User: Which residue stands out at this site on the target, a bacterial CheW-like domain-containing protein? These are the sequences.

Target: MMILPFTIDDSRYCINIDNVVEVIPFVKITPIPKSSEHLKGLINFRGSLIPVFDLAYYLKQHYTNIYLSTRIIVVRDTDVPEIEFGIISEEVSETFSLDSKFQEEKINSYTAHPFIDEVFLIDFEMVHLVNLKKLITTIENYL

Starting nanobody: EVQLVESGGGLVQAGGSLRLSCVASGIITDDNVLAWYRQPPGNERDWVATINKAWKFYADSVKGRFTVSRDNAKNTLYLQMNSLEPEDTATYYCWDLQRNIWGQGTLVTVSS

The predicted pose of the binder on its target:
Amino acid sequence: MMILPFTIDDSRYCINIDNVVEVIPFVKITPIPKSSEHLKGLINFRGSLIPVFDLAYYLKQHYTNIYLSTRIIVVRDTDVPEIEFGIISEEVSETFSLDSKFQEEKINSYTAHPFIDEVFLIDFEMVHLVNLKKLITTIENYL
Amino acid sequence: EVQLVESGGGLVQAGGSLRLSCVASGIITDDNVLAWYRQPPGNERDWVATINKAWKFYADSVKGRFTVSRDNAKNTLYLQMNSLEPEDTATYYCWDLQRNIWGQGTLVTVSS
Repeated sequence: MMILPFTIDDSRYCINIDNVVEVIPFVKITPIPKSSEHLKGLINFRGSLIPVFDLAYYLKQHYTNIYLSTRIIVVRDTDVPEIEFGIISEEVSETFSLDSKFQEEKINSYTAHPFIDEVFLIDFEMVHLVNLKKLITTIENYL
Repeated sequence: EVQLVESGGGLVQAGGSLRLSCVASGIITDDNVLAWYRQPPGNERDWVATINKAWKFYADSVKGRFTVSRDNAKNTLYLQMNSLEPEDTATYYCWDLQRNIWGQGTLVTVSS
């Protein structure tokens, strides 16, 4: 499985690259007036508006700080391609392959969030695997 | 020149249902971001629901009771309102984000 690693608030996450459409620089987000605080707003991506969510808000109950390294990861459900949205991340790293050897090194016990599938120890660093379908369900429950 | 026209408002008893329609005079597609807002008597206009492609967003006060949908072939946005409460009494407006246009509104009155 190829993954895209990224950082939120000094913690490392990853997502299956099959769900990643594009990584773009941080761009201005258009809010929907008086809407939910769980939705940052909308961005224009390739000529259409898609919602953008701040994953730090769902994970750590505060908003992501915006740095020059901040990116928007555009993701899509492979089974329902109309479900397309942006995730704000402080830093995105190069893709790399999880093989069966890394999966045997996972340190799964309890995770605090329903959309985190597994935690892997990769190069002495804990990396939290995000499940996109479960993330979508979590977002929908708050919105 | 696109105009939005709401309809389907009226008087209904608490626990009842209504379906609001908003017909656009121009073409709408899945790329259009459409929303319902409502203005209770003597209060500010508040957000109710938004539809953006497959995404549907709802205010906490209406979740589980209201459903936003659209029919692009008819250039129409809908709001299905179930389990209506007196607090849902308001003038309901539709809004097109990209065009920044509002309808004239349709009054919903929910009696006890």

Advisor: A loop lysine, the target's Lys34. The nanobody's framework surrounds it with salt bridges from Glu44 and Asp46, a backbone hydrogen bond from Arg45, and the ring of Trp47. Nearby, CDR2 lies across a hydrophobic patch that includes the target's Pro51 and Phe53. All structures here are computed, so every effect on binding is a prediction, not a measurement. Numbering is sequential along each chain, not an antibody scheme.

User: What does the first candidate, tyrosine 58 to phenylalanine in CDR2, do?

Advisor: It is predicted to be tolerated, with no real change. Either ring only grazes the target's Leu143, so the hydroxyl seems dispensable, although the binder's Lys63 loses its hydrogen bond to the Leu143 backbone. The starting design remains the current lead.

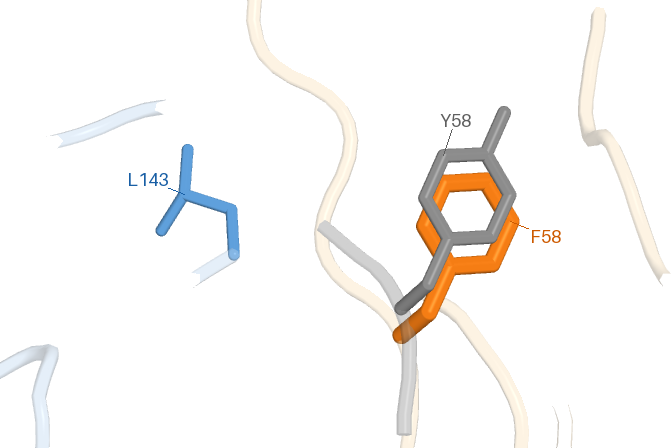
Tyrosine 58 to phenylalanine beside target Leu143, with the old side chain gray, the new one orange and target residues blue. Dashes in these pictures mark polar contacts in a single prediction; the discussion ignores those that don't recur across predictions.

User: And asparagine 52 to tyrosine, in the same loop?

Advisor: This replacement is predicted to be damaging. Tyr52 keeps the hydrogen bond to the backbone of target Leu49 and also leans against that residue. However, the binder's Val33 loses Leu49, Thr50 loses target Ile32, and Lys53 loses its hydrogen bond to target Ser48. The large ring may displace its neighbors.

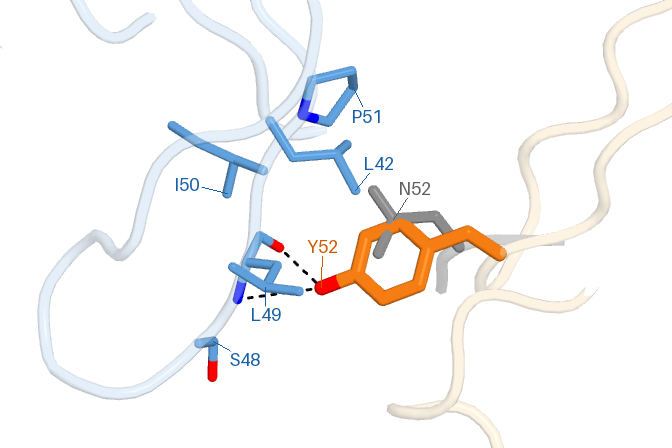
Asparagine 52 to tyrosine, with target Leu42, Ser48, Leu49, Ile50 and Pro51.

User: What about tyrosine 58 to leucine?

Advisor: The prediction is that it is tolerated, bringing no gain. The faint touch on target Leu143 disappears, which suggests it contributes little. The current lead stays.

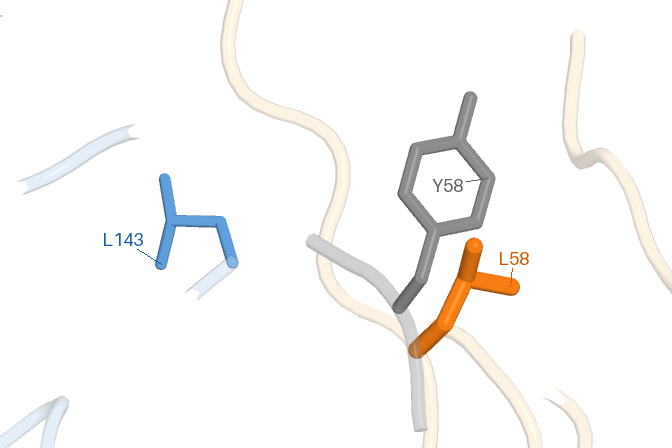
Tyrosine 58 to leucine, near target Leu143.

User: Suppose asparagine 52 to leucine and tryptophan 55 to arginine come with leucine 97 to alanine in CDR3?

Advisor: Together they are predicted to be severely damaging. No reliable binding arrangement emerges, so new contacts cannot be described. In the current lead, Trp55 covers the target's Pro51, Phe53, Ile83, Phe85 and Ile139. A charged arginine plausibly suits that greasy surface poorly, but no single replacement can be blamed.

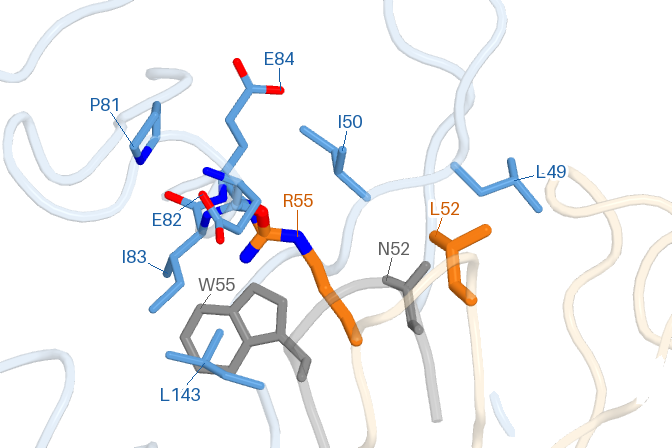
Tryptophan 55 to arginine and asparagine 52 to leucine, with target residues including Leu49, Ile83 and Glu84.

User: How does aspartate 31 to histidine fare in CDR1?

Advisor: It is predicted to be tolerated and essentially neutral. His31 hydrogen-bonds to target Ser48, which the aspartate only brushes. Perhaps that bond merely replaces one with water. The replacement is not kept.

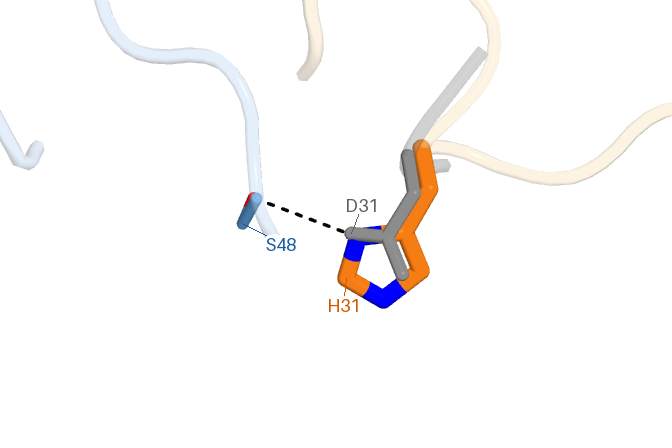
Aspartate 31 to histidine, beside target Ser48.

User: And phenylalanine 57 to methionine in CDR2?

Advisor: That is predicted to be advantageous, and the candidate becomes the current lead. Phe57 meets the target's Leu39, Pro51, Phe53 and Leu143, while Met57 keeps only Leu39 and Leu143. The contacts alone do not explain the gain, though a nonaromatic side chain may fit more easily between these leucines.

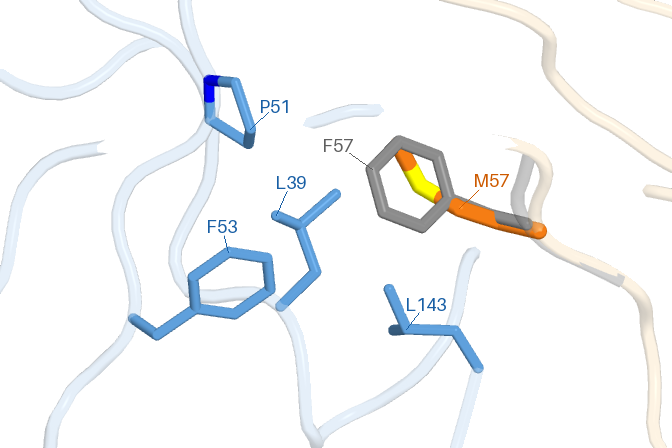
Phenylalanine 57 to methionine, among target Leu39, Pro51, Phe53 and Leu143.

User: With Met57 in place, what does tyrosine 58 to tryptophan do?

Advisor: It is predicted to be strongly damaging. Trp58 presses more firmly on target Leu143, but the binder's Asp46 loses its salt bridge to Lys34, and Trp47 and Thr50 lose target Ser36 and Ile32. Since phenylalanine and leucine are tolerated here, the bulkier ring may shift the framework.

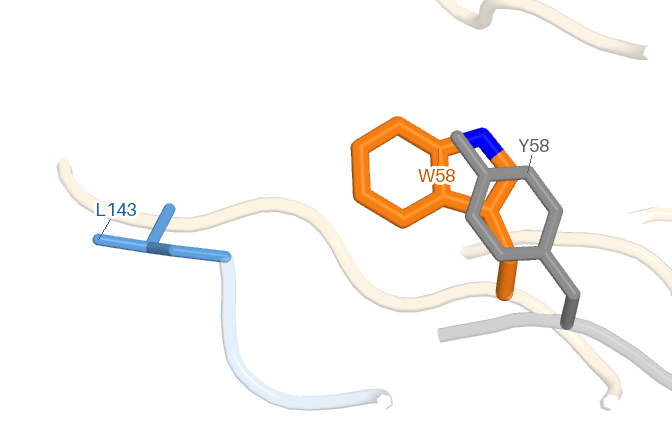
Tryptophan in place of tyrosine 58, next to target Leu143.

User: What about lysine 56 to arginine, also in CDR2?

Advisor: This candidate is predicted to be tolerated, without benefit. Both side chains are positive and only skim target Leu143, so the current lead stands.

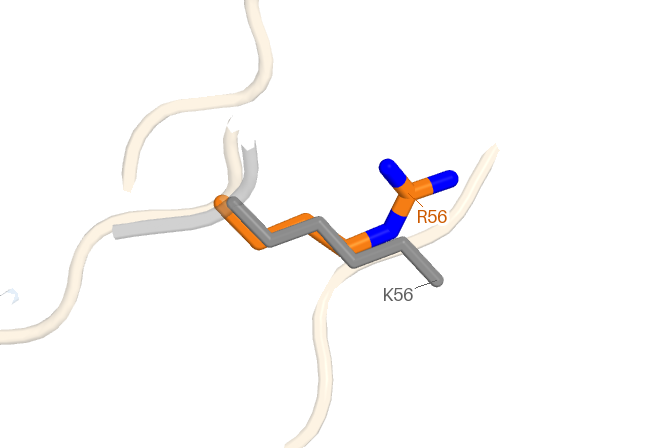
Lysine 56 to arginine, with no target residue close enough to draw.

User: And isoleucine 28 to threonine in CDR1?

Advisor: The predicted effect is damaging. Neither residue has a lasting contact with the target, yet the binder's Asn52 and Lys53 lose their hydrogen bonds to target Leu49 and Ser48. The cause may be indirect, through loop shape, but the contacts do not establish it.

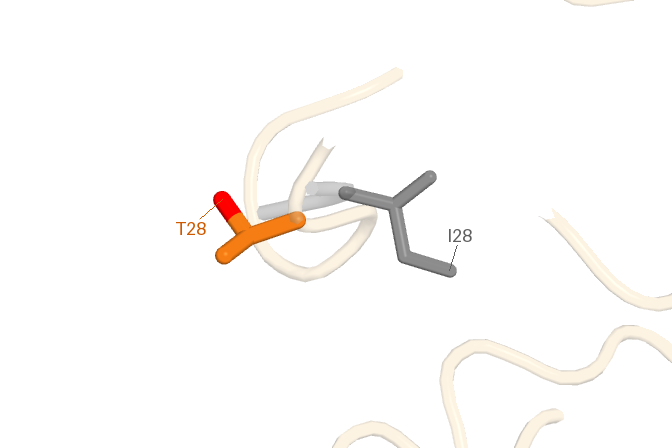
Isoleucine 28 to threonine, with no target residue within drawing range.

User: How about alanine 54 to isoleucine in CDR2?

Advisor: It is predicted to be damaging. Ile54 retains the contact with target Glu82 and reaches Ile83, but the hydrogen bonds from the binder's Asn52 and Lys53 are lost. The added hydrophobic contact apparently does not compensate in this setting.

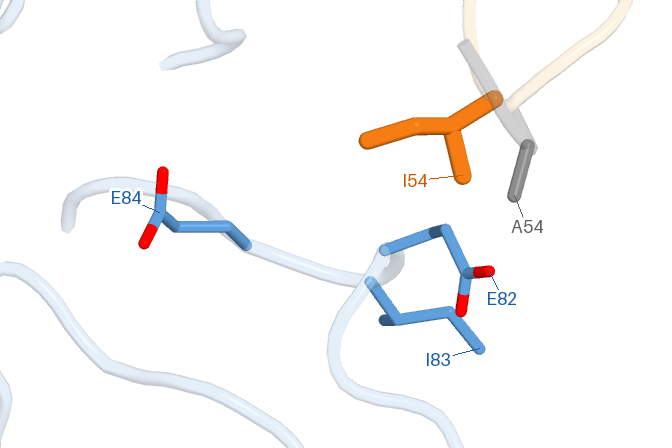
Alanine 54 to isoleucine, with target Glu82, Ile83 and Glu84.

User: What if alanine 54 to isoleucine joins leucine 97 to phenylalanine and glutamine 98 to asparagine, both in CDR3?

Advisor: The combination is predicted to be advantageous and becomes the current lead. Phe97 rests against the target's Thr30, Ile32, Leu42 and Leu49, where leucine makes only glancing contact. Asn98 draws back from Leu49, Ile54 again reaches Ile83, and the binder's Trp55 gains a hydrogen bond to target Glu140. The Asn52 and Lys53 bonds are still lost. Because Ile54 alone is unfavorable, the CDR3 pair seems to make the difference, plausibly by filling hydrophobic space, though neither member is tested separately.

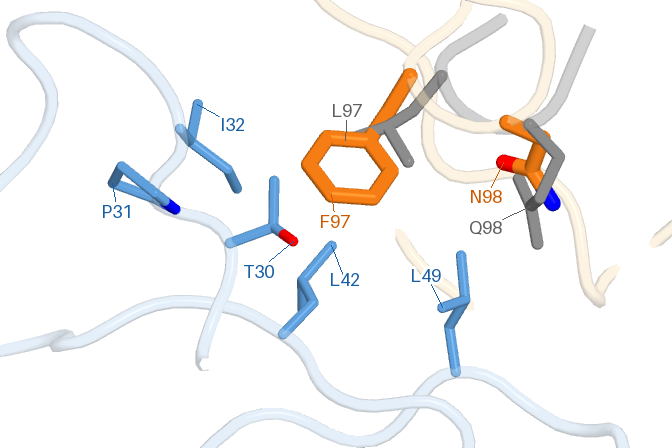
Leucine 97 to phenylalanine and glutamine 98 to asparagine, with target Thr30, Pro31, Ile32, Leu42 and Leu49.

User: Next, aspartate 31 to glutamine, tryptophan 55 to isoleucine and lysine 56 to tryptophan?

Advisor: This set is predicted to be damaging. Gln31 hydrogen-bonds to target Ser48, and Trp56 hardly reaches Leu143. Ile55 keeps the target's Pro51 and Leu143 but gives up Phe53, Ile83, Phe85, Ile139 and Glu140. That shrunken footprint is the likeliest cause, although it is not isolated.

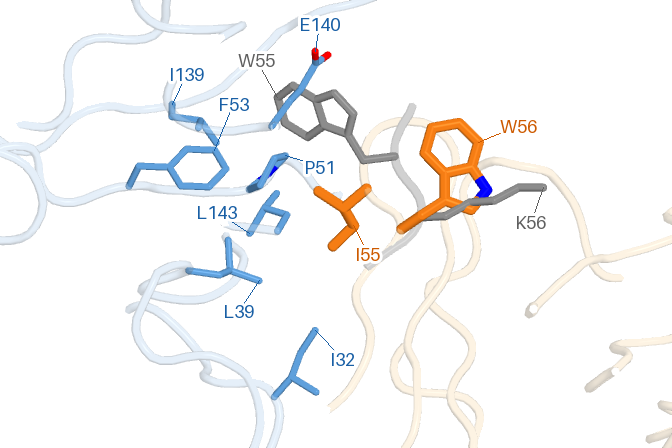
Tryptophan 55 to isoleucine and lysine 56 to tryptophan, with target residues including Pro51, Phe53, Ile139 and Leu143.

User: Does lysine 56 to arginine behave any differently in the current lead?

Advisor: It is again predicted to be tolerated, with no appreciable change. The contact with target Leu143 remains marginal, and lysine stays.

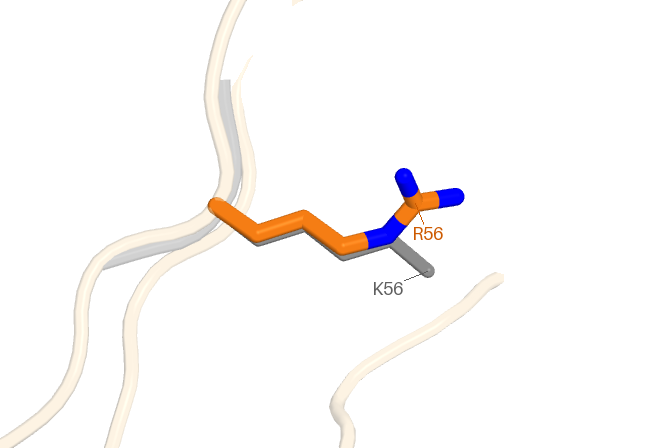
Arginine in place of lysine 56, with no target residue near enough to show.

User: And asparagine 52 to isoleucine?

Advisor: This replacement is predicted to be advantageous and is carried forward. By now Asn52 has lost its backbone bond and only brushes target Pro51, whereas Ile52 nestles against Leu42 and Pro51. The binder's Asp31 and Lys53 both gain hydrogen bonds to target Ser48, while Trp55 loses its bond to Glu140. A compact hydrophobic group seems to suit this spot. Tyrosine may be too large, and leucine appears only alongside other replacements.

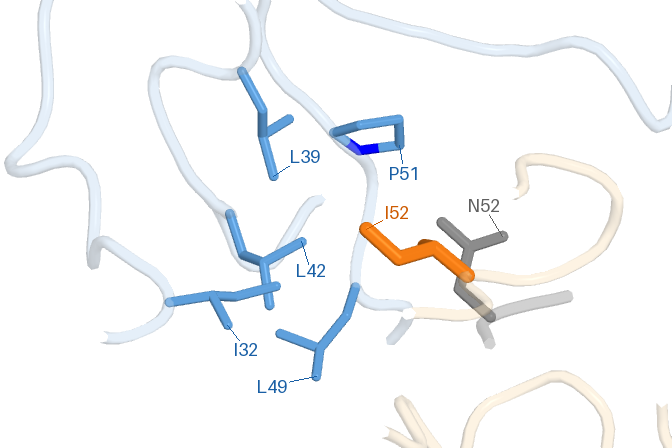
Asparagine 52 to isoleucine, among target Ile32, Leu39, Leu42, Leu49 and Pro51.

User: What does methionine 57 to leucine do?

Advisor: It is predicted to be tolerated, about level with the current lead. Leucine meets the same target residues, Leu39 and Leu143, suggesting that either nonaromatic side chain serves. Met57 stays.

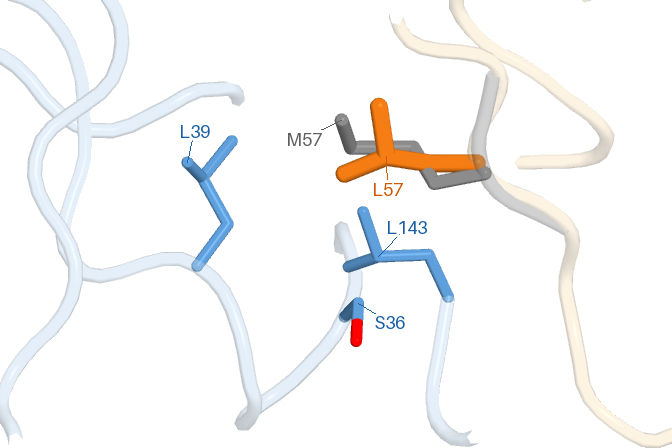
Methionine 57 to leucine, with target Ser36, Leu39 and Leu143.

User: And valine 33 to glycine in CDR1?

Advisor: That is predicted to be highly damaging. Val33 sits against the target's Leu42 and Leu49, while glycine scarcely reaches Leu49. The binder's Ile52 also loses target Pro51, and the Asp46 salt bridge to Lys34 breaks. Removing the side chain probably leaves a cavity and loosens the loop.

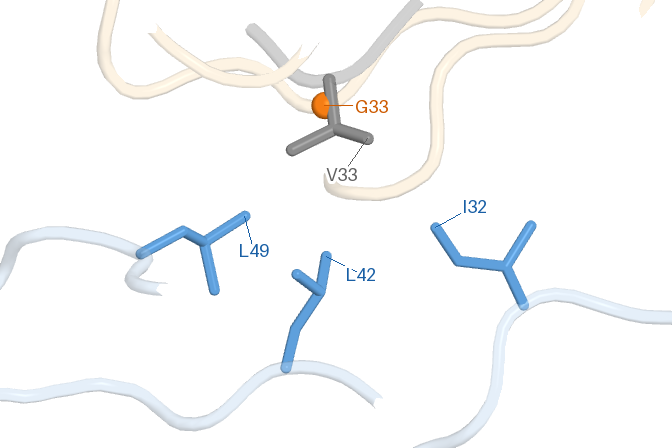
Valine 33 to glycine, with target Ile32, Leu42 and Leu49.

User: Which design comes out best overall?

Advisor: The one carrying Ile52, Ile54, Met57, Phe97 and Asn98. It is predicted to bind far better than the start, with a confidently modeled interface.

Final nanobody: EVQLVESGGGLVQAGGSLRLSCVASGIITDDNVLAWYRQPPGNERDWVATIIKIWKMYADSVKGRFTVSRDNAKNTLYLQMNSLEPEDTATYYCWDFNRNIWGQGTLVTVSS

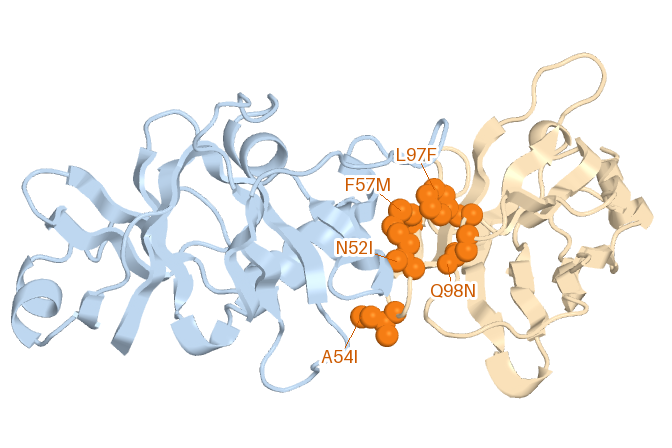
The whole final complex, with the target pale blue, the binder pale orange and side chains that differ from the start as orange spheres.

User: So what does this target want from a binder?

Advisor: The predictions favor broad hydrophobic coverage flanked by polar anchors. On the binder, that means Val33 and Phe97 against target Leu42 and Leu49, Ile52 against Leu42 and Pro51, and methionine or leucine at 57 against Leu39 and Leu143. Trp55 spans the patch around target Phe53, Phe85 and Ile139, though it is never replaced alone. The favored designs keep the acidic Glu44 and Asp46 around target Lys34, and the best also hydrogen-bonds to Ser48.

Binder positions 31, 56 and 58 allow some variation. The predictions argue against glycine at 33, tyrosine at 52, tryptophan at 58, threonine at 28, and isoleucine at 54 without the accompanying CDR3 replacements. An added contact is not enough by itself, especially when neighboring contacts are lost.